Side-chain swaps in a nanobody designed against a DUF3783 domain-containing protein

The target was a DUF3783 domain-containing protein from a Thermoplasmatota archaeon.

Target sequence: MNPGILVYGYDKHDADLICESITQTLQKPIFVTSAVDNESETINSLIDQQHQNKFEEKNTKIIMFISIKNEEIQQILKVFPINVKRPIFCGLTKHNISWPFTDLQEHLLEEQSYWEQQKSTN

Starting nanobody, numbered sequentially along the chain: EVQLVESGGGLVQPGGSLRLSCTASGMTFSNYWMGWYRQAPGNQRELAATINNDGIPVYADSVKGRFTISRDKNTVYLQMNSLKPEDTAVYYCHLAVRTRTGLIIEYWGQGTQVTVSS

Folding the sequences together gives this model.
Amino acid sequence: MNPGILVYGYDKHDADLICESITQTLQKPIFVTSAVDNESETINSLIDQQHQNKFEEKNTKIIMFISIKNEEIQQILKVFPINVKRPIFCGLTKHNISWPFTDLQEHLLEEQSYWEQQKSTN
Amino acid sequence: EVQLVESGGGLVQPGGSLRLSCTASGMTFSNYWMGWYRQAPGNQRELAATINNDGIPVYADSVKGRFTISRDKNTVYLQMNSLKPEDTAVYYCHLAVRTRTGLIIEYWGQGTQVTVSS
């Protein structure tokens, strides 16, 4: 599977900044997919890119890394554009590839809230 | 609760050595990577070294050949040899975790001061 990202919840301008930052960091081409107007599709279907990407501002922002090594992800996170609102970051797994994006979004939001609450209660 | 406990910083003369350690306590994750970042006064935080689950290290060019990162379970070490004044910085332990749902979570230590001066 080729390296790529799923980018959700950014307008075109911010999505372009993110993609440029990641491409520059990795020094190799990546594919880009968006779930806008296809939120009921599975992650696998969105990776297959049978749709034209649409970029639209949403309250929830998600970036999924696809076939990108952990050390590369670390560099991407370090240089993430400071003027772009920081998303929920996730990676493709053998389990979440079969989920509709709406399920991914729900699970990420719930789990992010859980871990943020854990940091604040101790 | 995940906590990062750093130690090993201090004052050392140029050419000296220090060994930093960082233990991730309260950790239940099996998919994670650890590293050391540093921040000199007036600069942005920068990578010094990382080590992944397979024990494969990555180093910044400025420290290659002088620093060695190693790992024993949930403790990471940074052996710093041939220290130079430009290595003076606060060194932060970093932990990144990937959960079963794919979520990526980052944790940072409080930092430990390393000062290289005559």
């Amino acid at each position: 599977m080729n390296p790529g990202i799923l980018v959700y919840g950014y307008d075109k301008h911010d999505a372009d900044l993110i993609c440029e930052s990641i491409t520059q960091t990795l020094q190799k081409p990546i594919f880009v997919t968006s779930a806008v107007d296809n939120e009921s599709e599975t992650i696998n279907s969105l990776i297959d890119q049978q749709h034209q990407n649409k970029f639209e501002e949403k309250n929830t922002k998600i970036i999924m890394f696809i076939s990108i090594k952990n050390e590369e992800i670390q560099q991407i996170l370090k240089v993430f554009p400071i003027n772009v609102k920081r998303p929920i970051f996730c990676g493709l797994t053998k389990h979440n590839i079969s989920w509709p994006f709406t399920d991914l979004q729900e699970h990420l939001l719930e789990e992010q809230s859980y871990w943020e609450q854990q940091k604040s209660t101790n | 609760e995940v906590q990062l406990v750093e130690s090993g910083g201090g004052l050392v003369q140029p050419g000296g050595s220090l060994r930093l350690s960082c233990t991730a306590s309260g950790m239940t994750f099996s998919n994670y990577w650890m590293g050391w970042y540093r921040q000199a006064p007036g600069n942005q935080r920068e990578l010094a070294a990382t080590i992944n689950n397979d024990g494969i290290p990555v180093y910044a060019d400025s420290v290659k050949g002088r620093f060695t990162i190693s790992r024993d379970k949930n403790t990471v070490y940074l052996q710093m040899n041939s220290l130079k004044p430009e290595d003076t910085a606060v060194y932060y332990c970093h932990l990144a975790v990937r959960t079963r749902t794919g979520l990526i979570i980052e944790y940072w230590g409080q930092g430990t001061q390393v000062t290289v001066s005559s």

All structures and binding effects described here were predicted by computation, and none was measured.

The first variant swapped the binder's Ala96 to Leu and Arg98 to Phe, both in CDR3, and predicted binding improved. Ala96 had made no steady contact, whereas leucine reached target Gln74. Phe98 gave up the arginine's hydrogen bond to target Asn70 and lay against that residue instead. Added nonpolar contact along this target helix probably helped, although neither swap was tested alone. Both were carried forward.

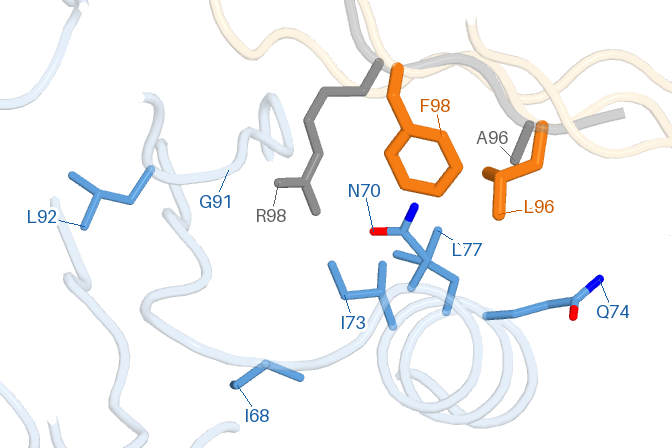
Arg98 to Phe and Ala96 to Leu near target Asn70, Ile73, Gln74 and Leu77, with old side chains gray, new ones orange and target residues blue. Dashes in these pictures mark polar contacts in a single prediction; the text counts only contacts that most of the models share.

Swapping Leu103 to Lys in CDR3 reduced predicted binding relative to the best design so far. Leucine had rested against target Leu108, Glu111 and Gln112. Lysine touched Ile88 and Leu108 but formed no salt bridge with Glu111, and the binder's Ile105 and Tyr107 lost their contacts. A long, charged side chain apparently fitted this partly nonpolar site less well.

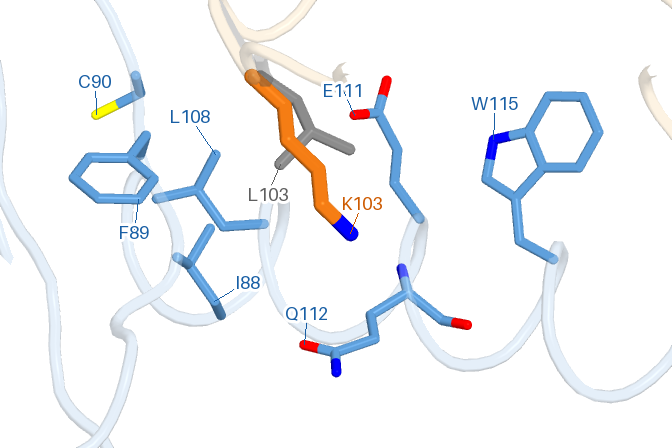
Leu103 to Lys among target Ile88, Leu108, Glu111 and Gln112.

A variant with Trp33 to Tyr in CDR1 and Gly102 to Ser in CDR3 came out behind in the prediction. Tyrosine kept the contacts with target Asn70 and Gln74 but lost Glu71. Ser102 preserved the backbone hydrogen bond to target Gly91 and added a bond to target Asn96, while the binder's Thr101 lost its own bond to Asn96 and its contact with target Trp99. Serine may have displaced its neighbor, but either swap could have caused the decline.

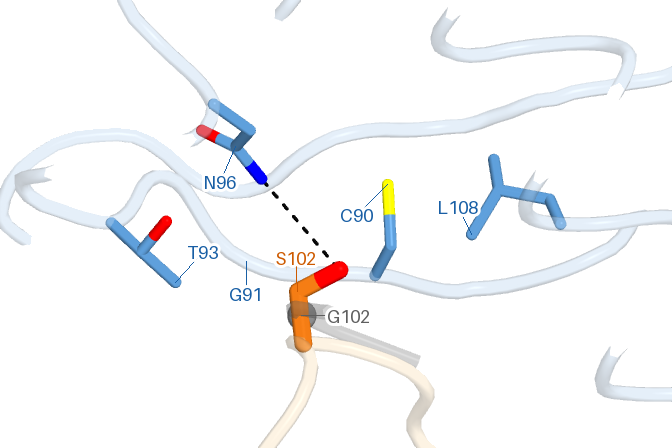
Gly102 to Ser beside target Gly91, Thr93 and Asn96.

The single swap of Trp33 to Ile was predicted to improve binding and was kept. Isoleucine touched the same target residues as tryptophan: Asn70, Glu71 and Gln74. Around it, the binder gained hydrogen bonds from Asn31 to target Asn70 and from Asn52 to target Glu71, and its Leu96 reached target Leu77. The compact side chain probably let the surrounding loops settle closer to the helix.

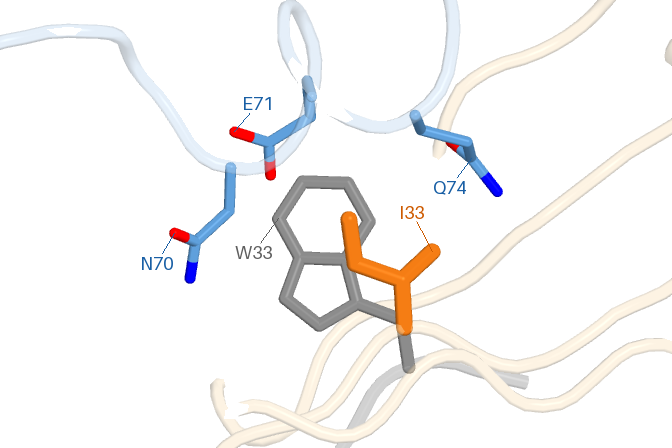
Trp33 to Ile facing target Asn70, Glu71 and Gln74.

Changing Ile33 to Trp together with Thr99 to Leu in CDR3 gave a variant far inferior by the score. With tryptophan back, the hydrogen bonds from binder Asn31 and Asn52 disappeared. Leu99 touched target Glu111 and Trp115 but had no hydroxyl to maintain threonine's bond to Glu111. Undoing the previous gain presumably explained part of the drop, and the missing hydroxyl may have added to it.

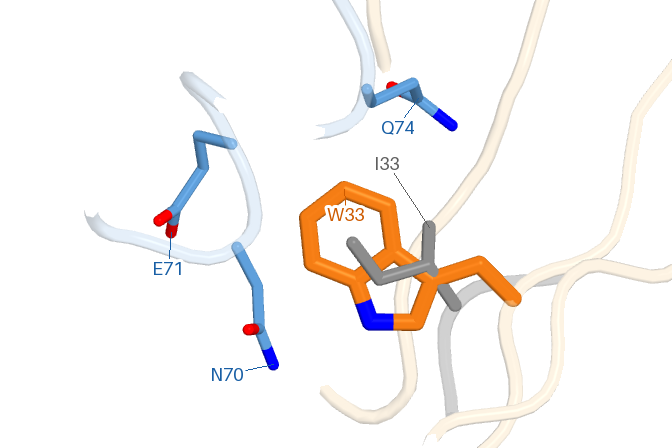
Ile33 to Trp next to target Asn70, Glu71 and Gln74.

Predicted binding was essentially unchanged by Tyr107 to Gly, at the end of CDR3. The ring had leaned on target Lys119, and glycine made no steady contact, so that interaction seemed to contribute little. The best design so far retained tyrosine.

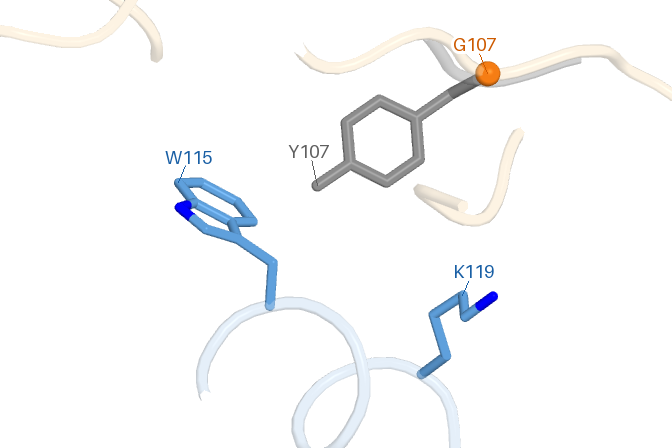
Tyr107 to Gly near target Trp115 and Lys119.

Combining Phe98 to Gly with Gly102 to Ser sharply reduced predicted binding. Phe98 had covered target Asn70 and Ile73, and Gly102 had bonded to the backbone of target Gly91. The variant could not be placed reliably on the target, so its contacts were unknown. Removing the ring and loosening the loop may have compounded any cost of the serine.

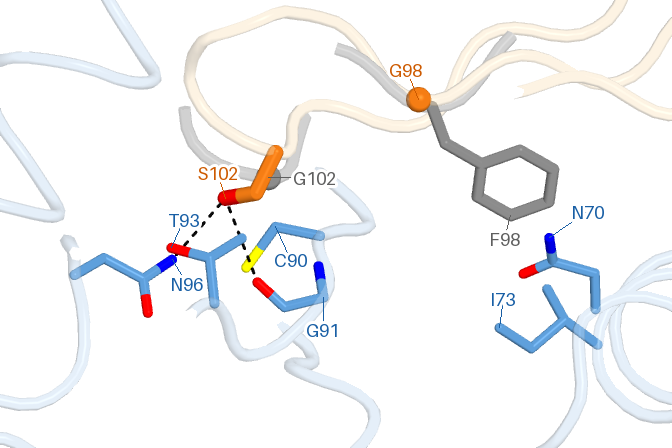
Gly102 to Ser and Phe98 to Gly near target Asn70, Ile73, Gly91 and Asn96.

Ile33 to Trp, paired with Asn53 to Ser in CDR2, fell far behind in the prediction. Tryptophan contacted target Asn70 and Gln74 but not Glu71, and the bonds from binder Asn31 and Asn52 were again lost. Position 53 had no steady target contact in either form. The result fitted a preference for isoleucine at 33, although the contacts did not explain why the drop was so large.

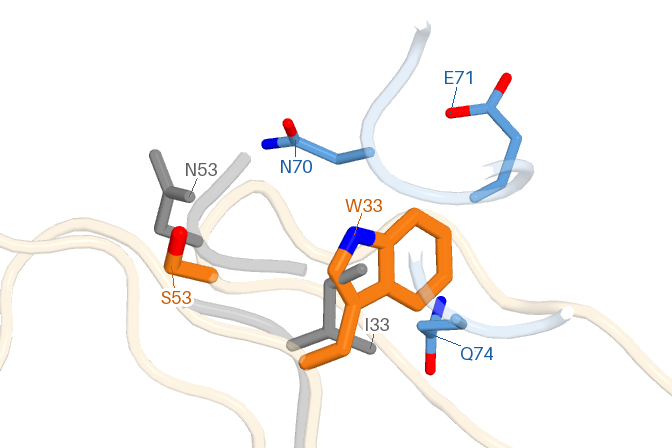
Ile33 to Trp and Asn53 to Ser, shown with target Asn70, Glu71 and Gln74.

On its own, Gly102 to Asp was predicted to impair binding severely. Aspartate kept the backbone bond to target Gly91 and added hydrogen bonds to target Asn96 and His107. However, the binder's Thr99 came away from target Glu111, and its Thr101 lost the bond to Asn96. As with serine, a side chain here seemed to disturb the neighboring threonines, and a negative charge near Glu111 may have made matters worse.

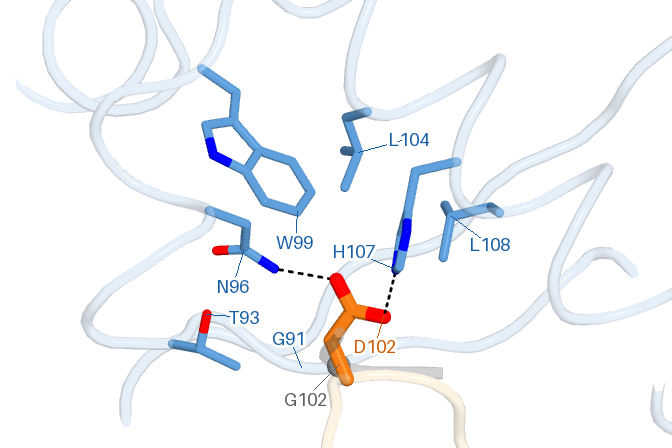
Gly102 to Asp among target Gly91, Asn96 and His107.

A variant carrying Asn52 to Ser and Pro57 to Ile, both in CDR2, came out ahead in the prediction and became the best design so far. Serine only grazed target Glu71, to which asparagine had been hydrogen bonded, and position 57 had no steady contact before or after. Elsewhere, binder Ile56 came against Glu71, Glu1 met target Gln118, and Arg45 formed a backbone hydrogen bond with target Lys78. The benefit was probably indirect, perhaps a shift in the loop, and could not be assigned to either swap.

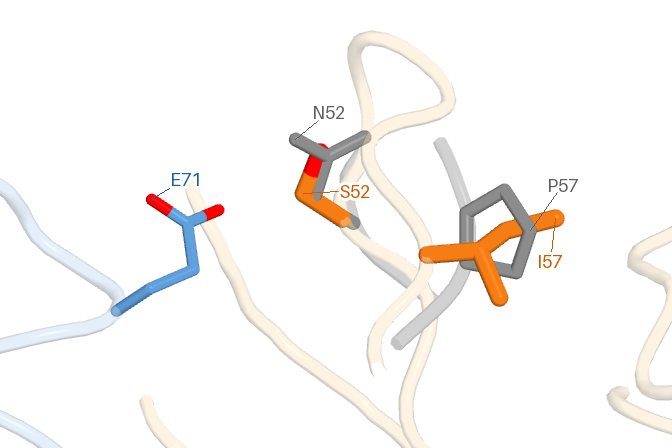
Asn52 to Ser and Pro57 to Ile, shown with target Glu71.

Predicted binding declined with Leu96 to Val and Leu103 to Ile. The shorter valine scarcely reached target Gln74 and Leu77. Ile103 kept target Leu108 and Glu111 but exchanged Gln112 for Ile88, and the binder's Thr99 lost its hold on Glu111. Both swaps preserved nonpolar character, which suggested that reach or shape mattered at one or both positions.

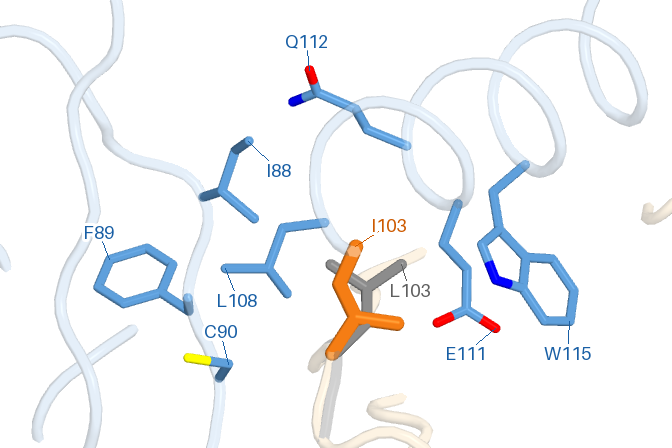
Leu103 to Ile among target Ile88, Leu108, Glu111 and Gln112.

The CDR1 pair Asn31 to Ser and Ile33 to Leu was inferior by the score. Serine made only marginal contact with target Asn70 in place of asparagine's hydrogen bond, while Leu33 had the same partners as isoleucine. The lost bond was the more visible explanation, though leucine's different shape could also have contributed.

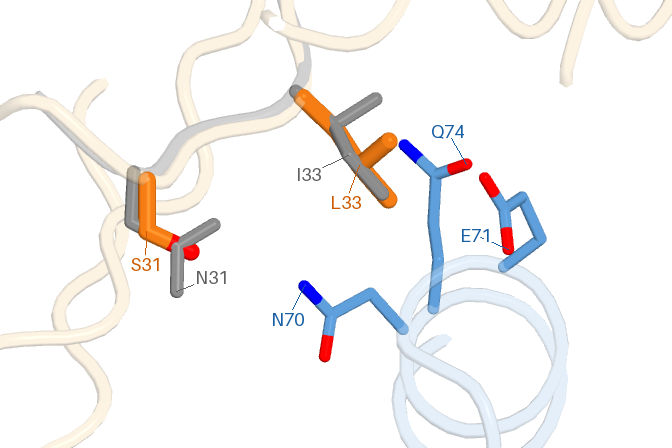
Ile33 to Leu and Asn31 to Ser facing target Asn70, Glu71 and Gln74.

Ser52 to Pro with Leu103 to Ser also lowered predicted binding. Proline, like serine, only brushed target Glu71, but binder Ile56 lost its contact there. Ser103 replaced leucine's packing against target Leu108, Glu111 and Gln112 with a hydrogen bond to Glu111, from which binder Thr99 detached. Binder Arg100 and Thr101 found new polar partners, which apparently did not make up for these losses.

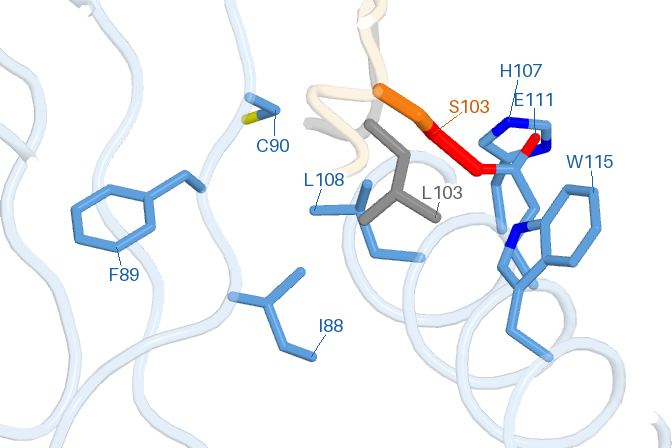
Leu103 to Ser near target Leu108, Glu111 and Trp115.

Phe98 to Tyr left the variant far behind in the prediction. Tyrosine formed a hydrogen bond to target Asn70 but no longer touched target Ile73. Binder Asn31 lost its own bond to Asn70, and Ile33 lost contact with target Glu71. The added hydroxyl may have pulled the ring off its nonpolar partner and competed with Asn31.

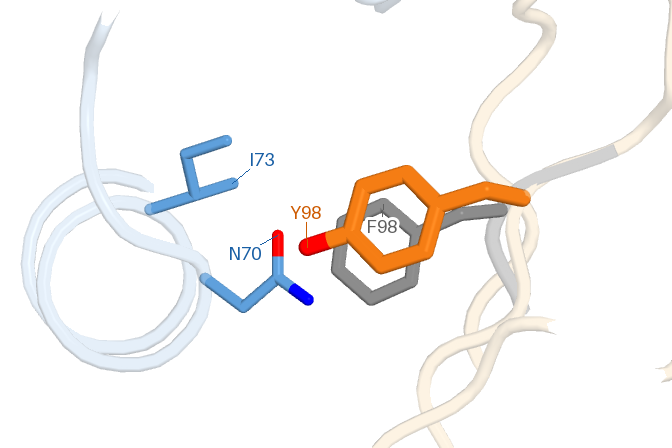
Phe98 to Tyr beside target Asn70 and Ile73.

The swap of Glu106 to Asp in CDR3 made no appreciable difference to predicted binding and was not kept. The shorter acid lost the salt bridge to target Arg86 and the contact with target Leu77. It made a backbone hydrogen bond to target Lys119, and binder Thr50 gained a bond to target Gln74. Either the salt bridge was worth little or these gains offset it.

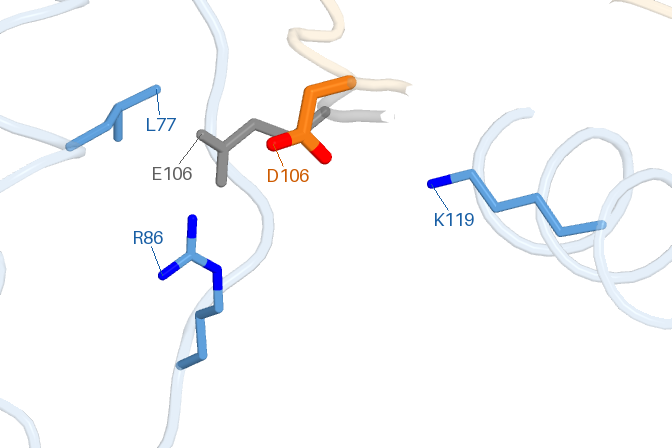
Glu106 to Asp near target Leu77, Arg86 and Lys119.

Together, Phe98 to Ile and Ile105 to Val were predicted to impair binding. Ile98 made only glancing contact with target Asn70 and Ile73, where the ring had packed. Val105 still touched target Trp115, but binder Phe29 lost that residue and binder Leu96 lost target Leu77. Poorer filling at position 98 was a plausible cause, though it was not isolated.

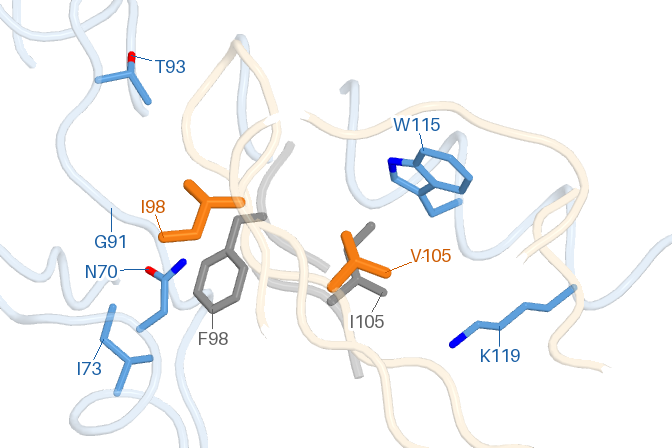
Phe98 to Ile and Ile105 to Val, shown with target Asn70, Ile73 and Trp115.

With Leu96 to Ile and Thr101 to Ser, predicted binding stayed about level, and neither swap was adopted. Ile96 maintained contact with target Gln74 and Leu77. Ser101 kept the hydrogen bonds to target Asn96 and Glu111, and engaged target His107 instead of Trp99. Preserving nonpolar reach at 96 and the hydroxyl at 101 seemed sufficient.

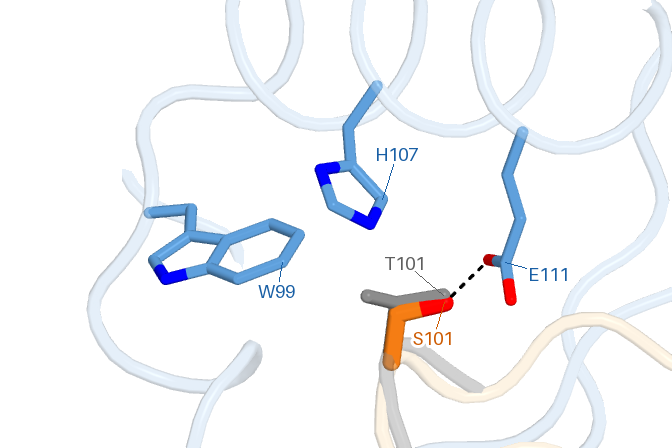
Thr101 to Ser among target Trp99, His107 and Glu111.

The best design overall carried Trp33 to Ile, Asn52 to Ser, Pro57 to Ile, Ala96 to Leu and Arg98 to Phe. It was far superior to the starting nanobody by the score, and its interface was predicted with confidence.

Final sequence: EVQLVESGGGLVQPGGSLRLSCTASGMTFSNYIMGWYRQAPGNQRELAATISNDGIIVYADSVKGRFTISRDKNTVYLQMNSLKPEDTAVYYCHLLVFTRTGLIIEYWGQGTQVTVSS

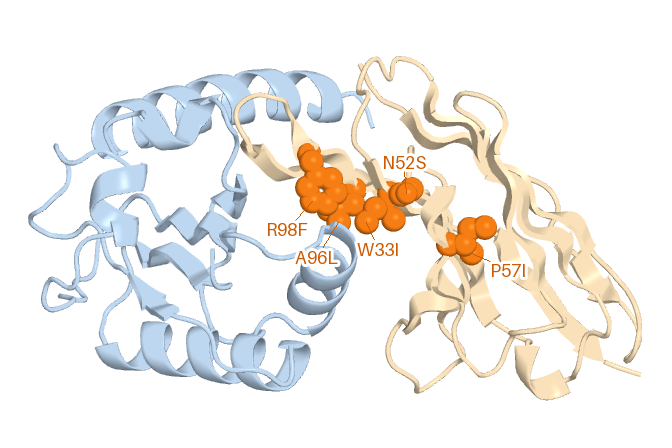
The final complex, with the target pale blue, the binder pale orange and the side chains that differ from the start as orange spheres.

Along the target helix from Asn70 to Lys78, the predictions favored close nonpolar packing: isoleucine at binder position 33, leucine or isoleucine at 96, and phenylalanine at 98, with Asn31 bonding to target Asn70. Ser52 and Ile57 were favored as a pair, with little direct contact.

Along the target strand at Phe89 to Gly91, the modelled interface rested on backbone bonds from binder Gly102 and Ile104. Ile104, which was never varied, also packed against target Phe65, Ile73, Phe89 and Cys90. Nearby, the predictions favored glycine at 102, leucine at 103, and hydroxyl side chains at 99 and 101 bonding to target Glu111. Binder positions 106 and 107 were more tolerant.

The predictions argued against tryptophan at 33, tyrosine at 98, aspartate at 102 and lysine at 103. Variants with smaller side chains at 98, or with valine at 96, also fell behind, though always alongside a second swap. New hydrogen bonds were not favored when they came at the expense of existing packing or of the threonines' contacts.